User: What is the target? It is listed as a hypothetical protein from Lactobacillales, and I have an 85-residue minibinder designed against it.

Target sequence: MFVIKKDLMKLGFSSWQAMMLVKQAKAKLASQGLTWYESKGLGRVPLETVEEILGVKIDEADLMGEEVVEHA

Starting binder: GRKIFRIEGNLLFLRVLYEQAKKEPSEQLGKNFAEFVKDFKKVEGDKKEATKAILSVIRELKERFPGKLDLDKTEEAAEEILAAQ

Here is the predicted structure of the unmutated complex.
């Protein structure tokens, strides 16, 4: 699953915090050899990378916001 | 959706900033702490314990890296948040 700044804001992060998390996720992926993440225009990052930075598991339901999909 | 990360997410973000400061303190990172506290002030809920954690980190970094992170105003802002709890 991929996320943008707006998705992270649904978790309660500020606009600035969400931007910084995306930026850090891009830097982490670039350091692992995925150098296209150095592009300034790329705003989508894997959720797993954000989870690694924060040290927690993020429930995808918390990212759905106004369009919550219930899982049985 | 559930807004589980308001205070907890801010503490997770604090840890990210703290680890960056321990690795390489900088003026920009000091500004990042200031922006973080400014945003944290807006978070709803009981912020007493979270604000104490923020202050503990700020005070440690001021002692450990004097003059490297401009944290005096950031500390004052966090103290104001704590006093209001």
């Amino acid at each position: 699953m991929f996320v943008i700044k707006k998705d992270l804001m649904k978790l309660g992060f500020s606009s600035w915090q969400a931007m910084m998390l995306v930026k850090q996720a891009k830097a982490k992926l670039a350091s692992q050899g995925l150098t296209w993440y150095e592009s300034k225009g790329l705003g989508r990052v894997p959720l797993e990378t954000v989870e690694e930075i924060l040290g927690v598991k993020i429930d995808e339901a918390d990212l759905m916001g106004e369009e919550v999909v219930e899982h049985a | 959706g559930r807004k589980i990360f308001r205070i907890e997410g801010n503490l997770l973000f604090l840890r990210v900033l703290y680890e960056q400061a321990k690795k390489e303190p900088s003026e920009q990172l000091g500004k990042n702490f200031a922006e973080f506290v400014k945003d944290f002030k807006k978070v709803e809920g009981d912020k007493k314990e979270a604000t104490k954690a923020i202050l503990s980190v700020i005070r440690e970094l001021k002692e450990r890296f004097p003059g490297k992170l401009d944290l005096d105003k950031t500390e004052e802002a966090a103290e104001e948040i704590l006093a209001a709890q």

Expert: It is a small bacterial protein, or possibly one domain of a larger one. All the structures and binding outcomes discussed here are computed, not measured.

User: Where is the binding site?

Expert: It spans the target's helical residues K10, L11, W16, Q17, M20, L21, Q24, I53, L54 and D62, along with loop residues G12, F13, S14, G55 and V56. The surface mixes hydrophobic side chains with polar groups, and the binder faces it with its N-terminal loop and first two helices. The starting design is the reference until a variant comes out ahead and replaces it.

User: What does I4T+F13D do to the binder?

Expert: This variant comes out behind in the prediction, so the reference stays. In the starting binder, loop residue I4 grazes target D62, while F13 on helix 1 nestles among target W16, Q17, M20 and L21. The variant cannot be placed reliably on the target, so its contacts are unknown. Putting a charged aspartate in a largely hydrophobic patch is a likely cause, although the paired changes cannot be separated.

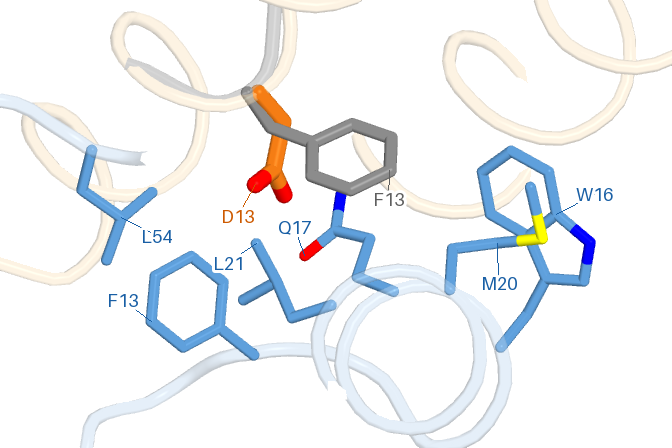
Binder F13D, with the variant laid onto the reference's pose near target F13, W16, Q17, M20, L21 and L54, showing the old side chain in gray, the new in orange and target residues in blue. Throughout, dashed lines are the polar contacts of just the one model drawn; the description keeps to bonds found in a majority of the models.

User: What about R2A?

Expert: It comes out level in the prediction and is not kept. Neither arginine nor alanine at this binder loop position holds a lasting contact with the target, which may be why removing the charge matters little. Binder I4 picks up a contact with target L11, without a net benefit.

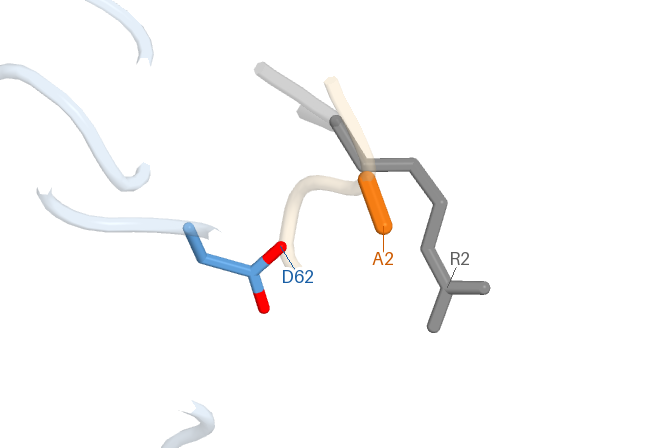
Binder R2A, shown with target D62.

User: How does E35Q fare?

Expert: It gives a predicted gain and becomes the reference. Binder position 35, on helix 2, rests against target W16 both before and after the change. Glutamine has nearly the shape of glutamate but no charge, so one inference is that a negative charge is unwelcome beside this tryptophan. The contacts alone do not show the reason.

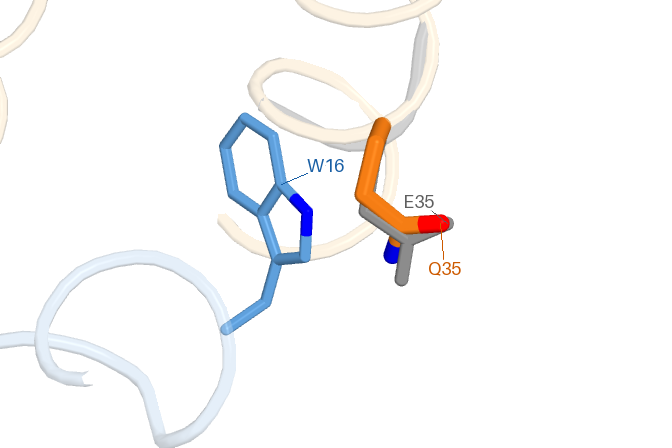
Binder E35Q beside target W16.

User: And Q35R, at the same position?

Expert: The prediction is about even, so Q35 stays. Arginine also lies against target W16, and binder L12 gains a contact with target L54. Since neutral and positive side chains fare alike, the earlier gain plausibly reflects losing the negative charge more than any special fit of glutamine.

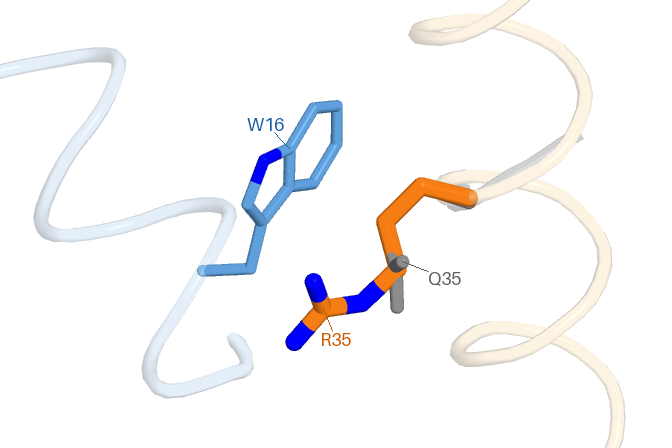
Binder Q35R beside target W16.

User: What happens with F5N+I54V?

Expert: The pair comes out ahead in the prediction, and both changes are carried forward. Binder F5, in the loop, leans on target L11 and shares a backbone-to-backbone hydrogen bond with it, whereas N5 only brushes that leucine. Binder position 54, on helix 3, has no regular target partner as either isoleucine or valine. These contacts do not explain the gain, and neither change can be credited alone.

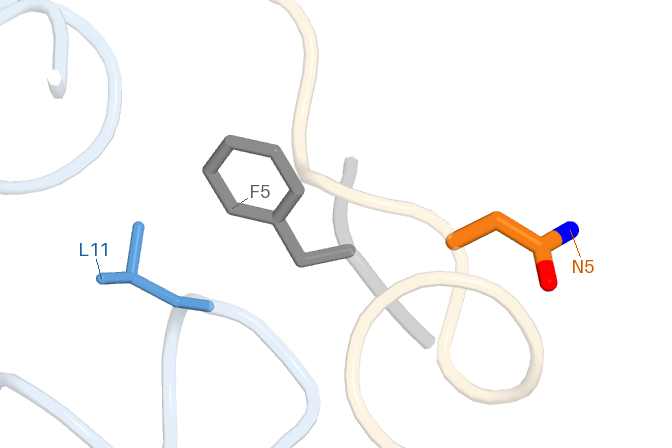
Binder F5N next to target L11.

User: How does R15W compare?

Expert: It brings a predicted loss and is dropped. Binder R15, on helix 1, hydrogen-bonds to the backbone of target L54, while tryptophan finds no consistent partner. Arginine carries hydrogen-bond donors at the end of a long, flexible chain, well suited to reaching a backbone carbonyl. The rigid indole probably cannot reproduce that geometry.

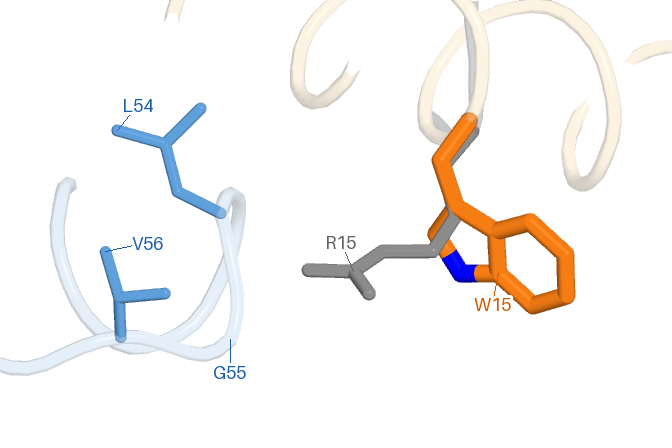
Binder R15W with target L54, G55 and V56.

User: What does D39N do?

Expert: It falls far behind in the prediction, so the binder keeps D39. This helix 2 aspartate sits against target S14 and hydrogen-bonds to it. Asparagine still touches the serine, but the hydrogen bond is gone. A carboxylate is generally a stronger acceptor than an amide, so the result suggests that this spot depends on the polar interaction, and that matching the size is not enough.

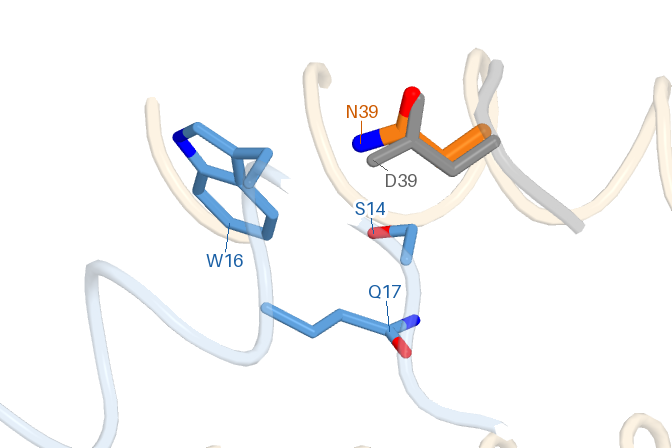
Binder D39N with target S14, W16 and Q17.

User: What if the binder carries F13L?

Expert: That is a large predicted loss, and the reference stands. The binder's phenylalanine spans target W16, Q17, M20 and L21, but with leucine no dependable bound arrangement emerges. Leucine is hydrophobic too, so greasiness alone seems insufficient. The patch probably needs the broad, flat ring, which also fits the loss for the variant containing F13D.

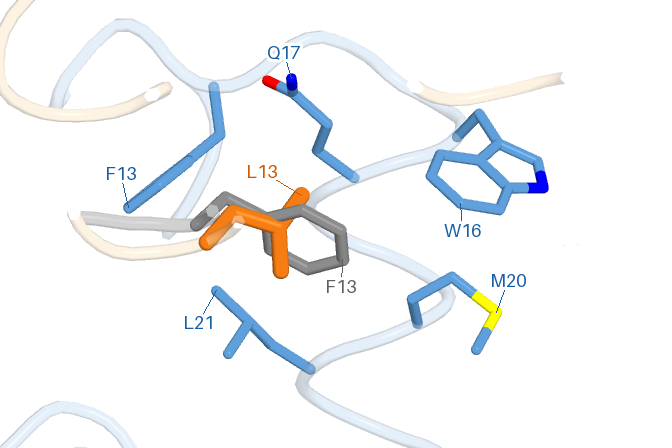
Binder F13L with target F13, W16, Q17, M20 and L21.

User: How about G9A?

Expert: It comes out far ahead in the prediction and becomes the reference. Binder G9, on helix 1, only skims target F13, whereas alanine fits against both G12 and F13 of the target loop. The added methyl group probably fills a small gap. Alanine also favors helices more than glycine does, which may steady this part of the binder.

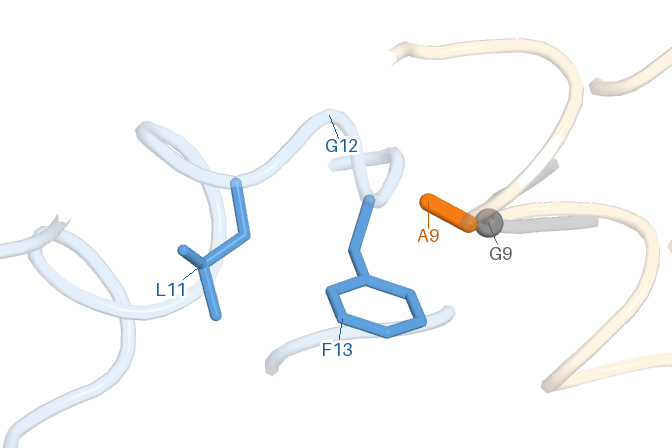
Binder G9A with target L11, G12 and F13.

User: What is the outcome for R15L+N32M?

Expert: A predicted loss, so neither change is kept. Leucine at binder position 15 gives up the hydrogen bond to the backbone of target L54. On helix 2, methionine keeps the contact that N32 makes with target W16 and also reaches target M20, while binder F13 gains a contact with target F13. Given the R15W result, the missing hydrogen bond is a reasonable suspect, but the effect of N32M alone is unknown.

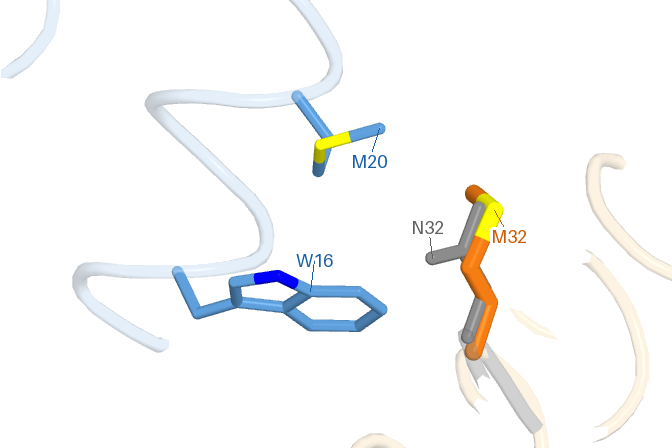
Binder N32M with target W16 and M20.

User: What does K3R do?

Expert: It ties with the reference in the prediction, and K3 stays. The binder's loop lysine lies against target D62, while arginine makes only glancing contact. Both are positively charged, so a general attraction to the aspartate may survive the looser fit.

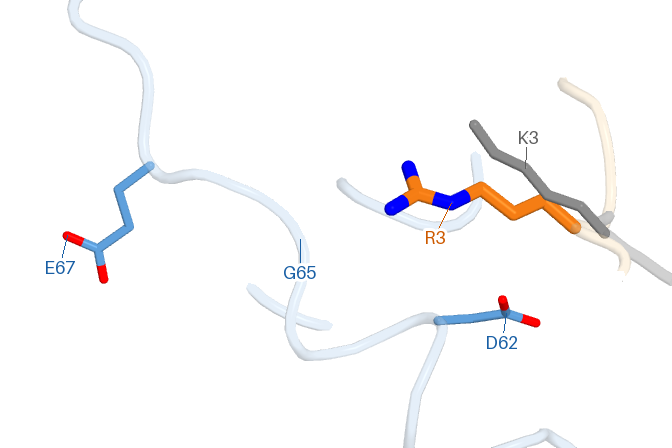
Binder K3R with target D62, G65 and E67.

User: And R6L?

Expert: This one comes out behind in the prediction and is set aside. Binder position 6, on helix 1, meets target G12 with either side chain, so the contacts leave the loss unexplained. Arginine may better suit a partly exposed position, or complement the target's overall negative charge, but both ideas are conjecture.

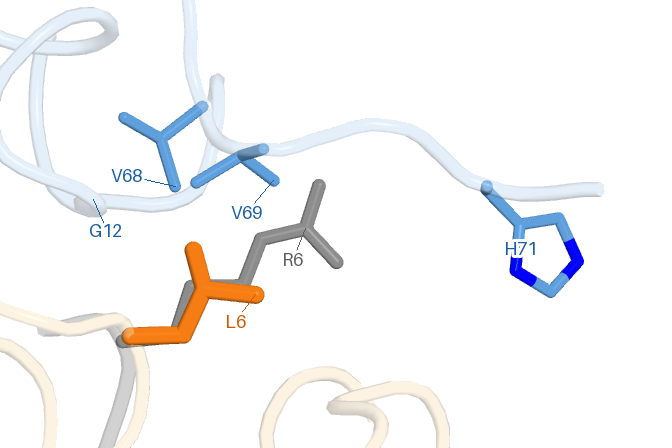
Binder R6L with target G12, V68, V69 and H71.

User: Where does I4M land?

Expert: Ahead in the prediction, and the reference now includes it. Binder I4 has only light contact with target L11 and D62, while methionine settles against target L11 and F13. Its longer, unbranched side chain probably lets the loop reach a hydrophobic surface that isoleucine covers poorly.

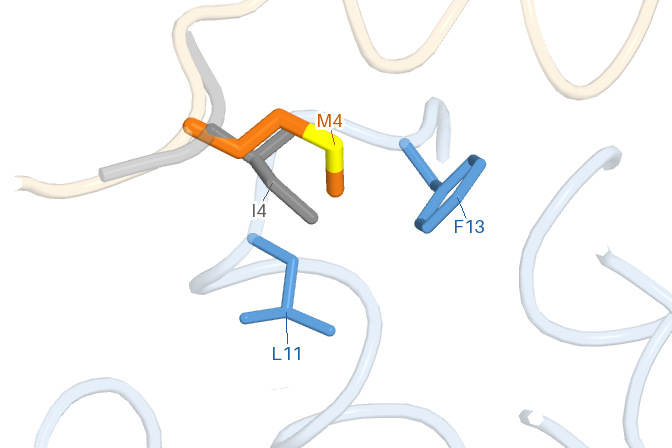
Binder I4M with target L11 and F13.

User: How does R2K fare?

Expert: The prediction is essentially unchanged, so R2 remains. Arginine and lysine in the binder's loop both just graze target D62. Together with R2A, this suggests that position 2 contributes little to the interface.

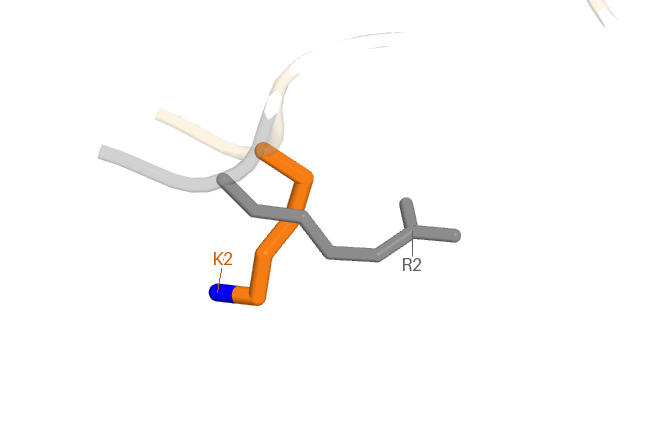
Binder R2K, with no target residue near enough to be drawn.

User: What happens with L12E?

Expert: It shows a predicted loss and is not adopted. Binder L12, on helix 1, rests against target V56, whereas glutamate only brushes target L54 and V56. Those nonpolar side chains offer nothing to compensate a carboxylate for losing contact with water, so leucine is likely the better chemical match.

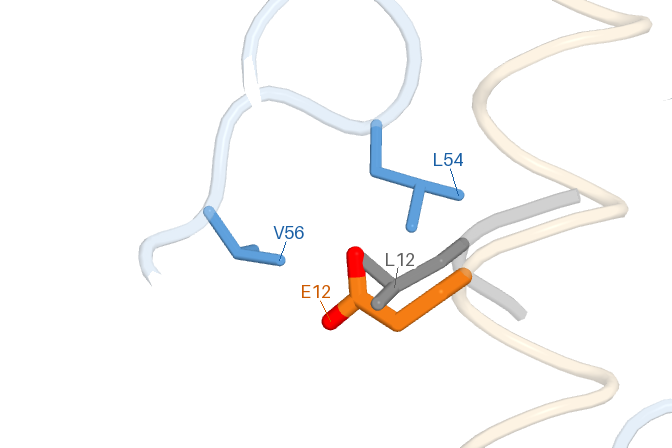
Binder L12E with target L54 and V56.

User: What about N32H?

Expert: There is neither a predicted gain nor a loss, and the binder keeps N32. Asparagine and histidine both lie against target W16 from helix 2. Each has a flat, polar end, which may be why either serves beside the indole ring.

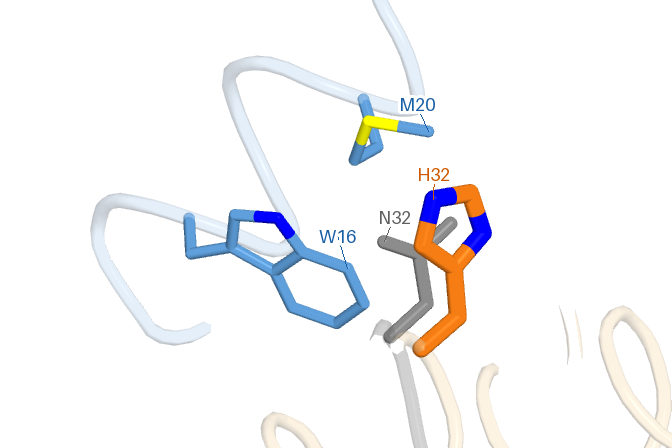
Binder N32H with target W16 and M20.

User: How does K3H compare?

Expert: It comes out about level in the prediction, leaving the reference as it is. Binder K3's contact with target D62 becomes marginal with histidine. Because histidine is mostly uncharged at neutral pH, neither close contact nor a full positive charge appears essential here.

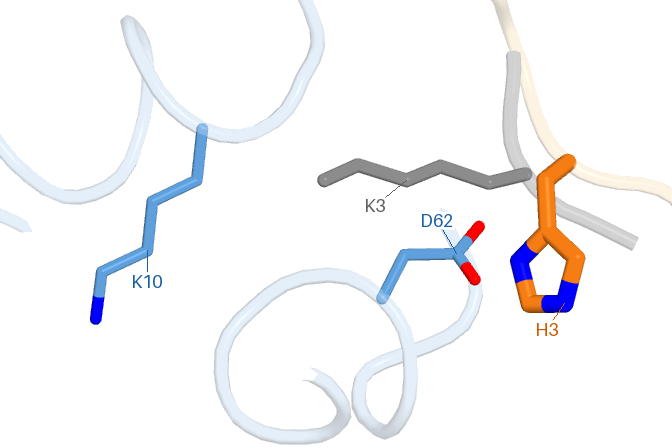
Binder K3H with target K10 and D62.

User: And A9G?

Expert: It falls behind in the prediction, so A9 stays. Glycine loses alanine's snug fit against target G12 and F13, retaining only a faint touch on the latter. Binder R6 gains a hydrogen bond to the backbone of target G12, but that apparently does not compensate. The reversal supports the value of the methyl group, now with M4 present in the binder.

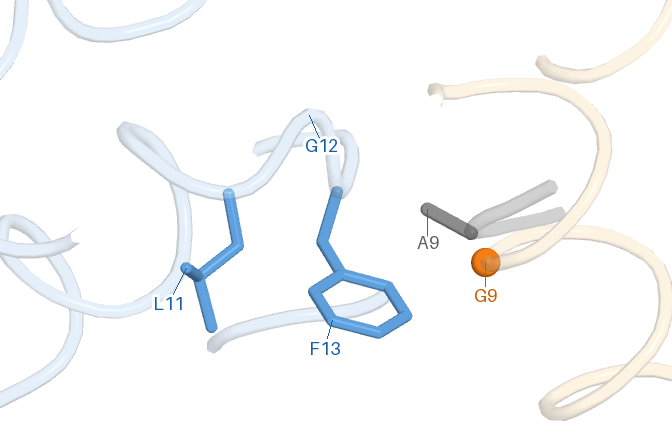
Binder A9G with target L11, G12 and F13.

User: Which design is best overall?

Expert: The current reference, which carries I4M+F5N+G9A+E35Q+I54V. It comes out far ahead of the start in the prediction, and its interface is modelled with confidence.

Final binder: GRKMNRIEANLLFLRVLYEQAKKEPSEQLGKNFAQFVKDFKKVEGDKKEATKAVLSVIRELKERFPGKLDLDKTEEAAEEILAAQ

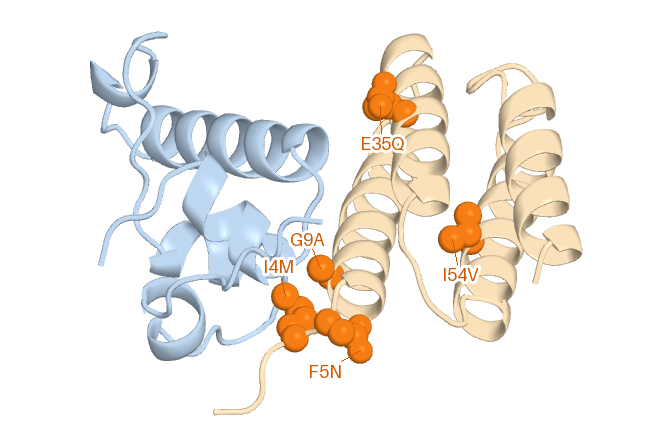
The whole final complex, with the target in pale blue, the binder in pale orange and the side chains that differ from the start as orange spheres.

User: So what does this target want from a binder?

Expert: The predictions favor a closely fitted hydrophobic center. Binder F13 supplies an aromatic ring against target F13, W16, Q17, M20 and L21. Nearby, a small alanine at binder position 9 meets target G12 and F13, and a flexible methionine at 4 reaches target L11 and F13. Binder L12 covers target V56.

They also favor specific polar partners: an aspartate at binder position 39 for target S14, and an arginine at 15 for the backbone of target L54. Beside target W16, binder position 35 does better with glutamine or arginine than with glutamate, and position 32 accepts asparagine or histidine. Arginine is preferred to leucine at 6, while positions 2 and 3 tolerate the changes tried. In the final model, binder N10 and Q20 hydrogen-bond to target Q17 and Q24 respectively, and binder V16 contacts target I53 and L54, though no variant tests their importance.

For predicted binding, the things to avoid in the binder are losing the ring at 13, turning the acid at 39 into an amide, giving up the hydrogen bond at 15, leaving glycine at 9, and placing glutamate at 12 or 35.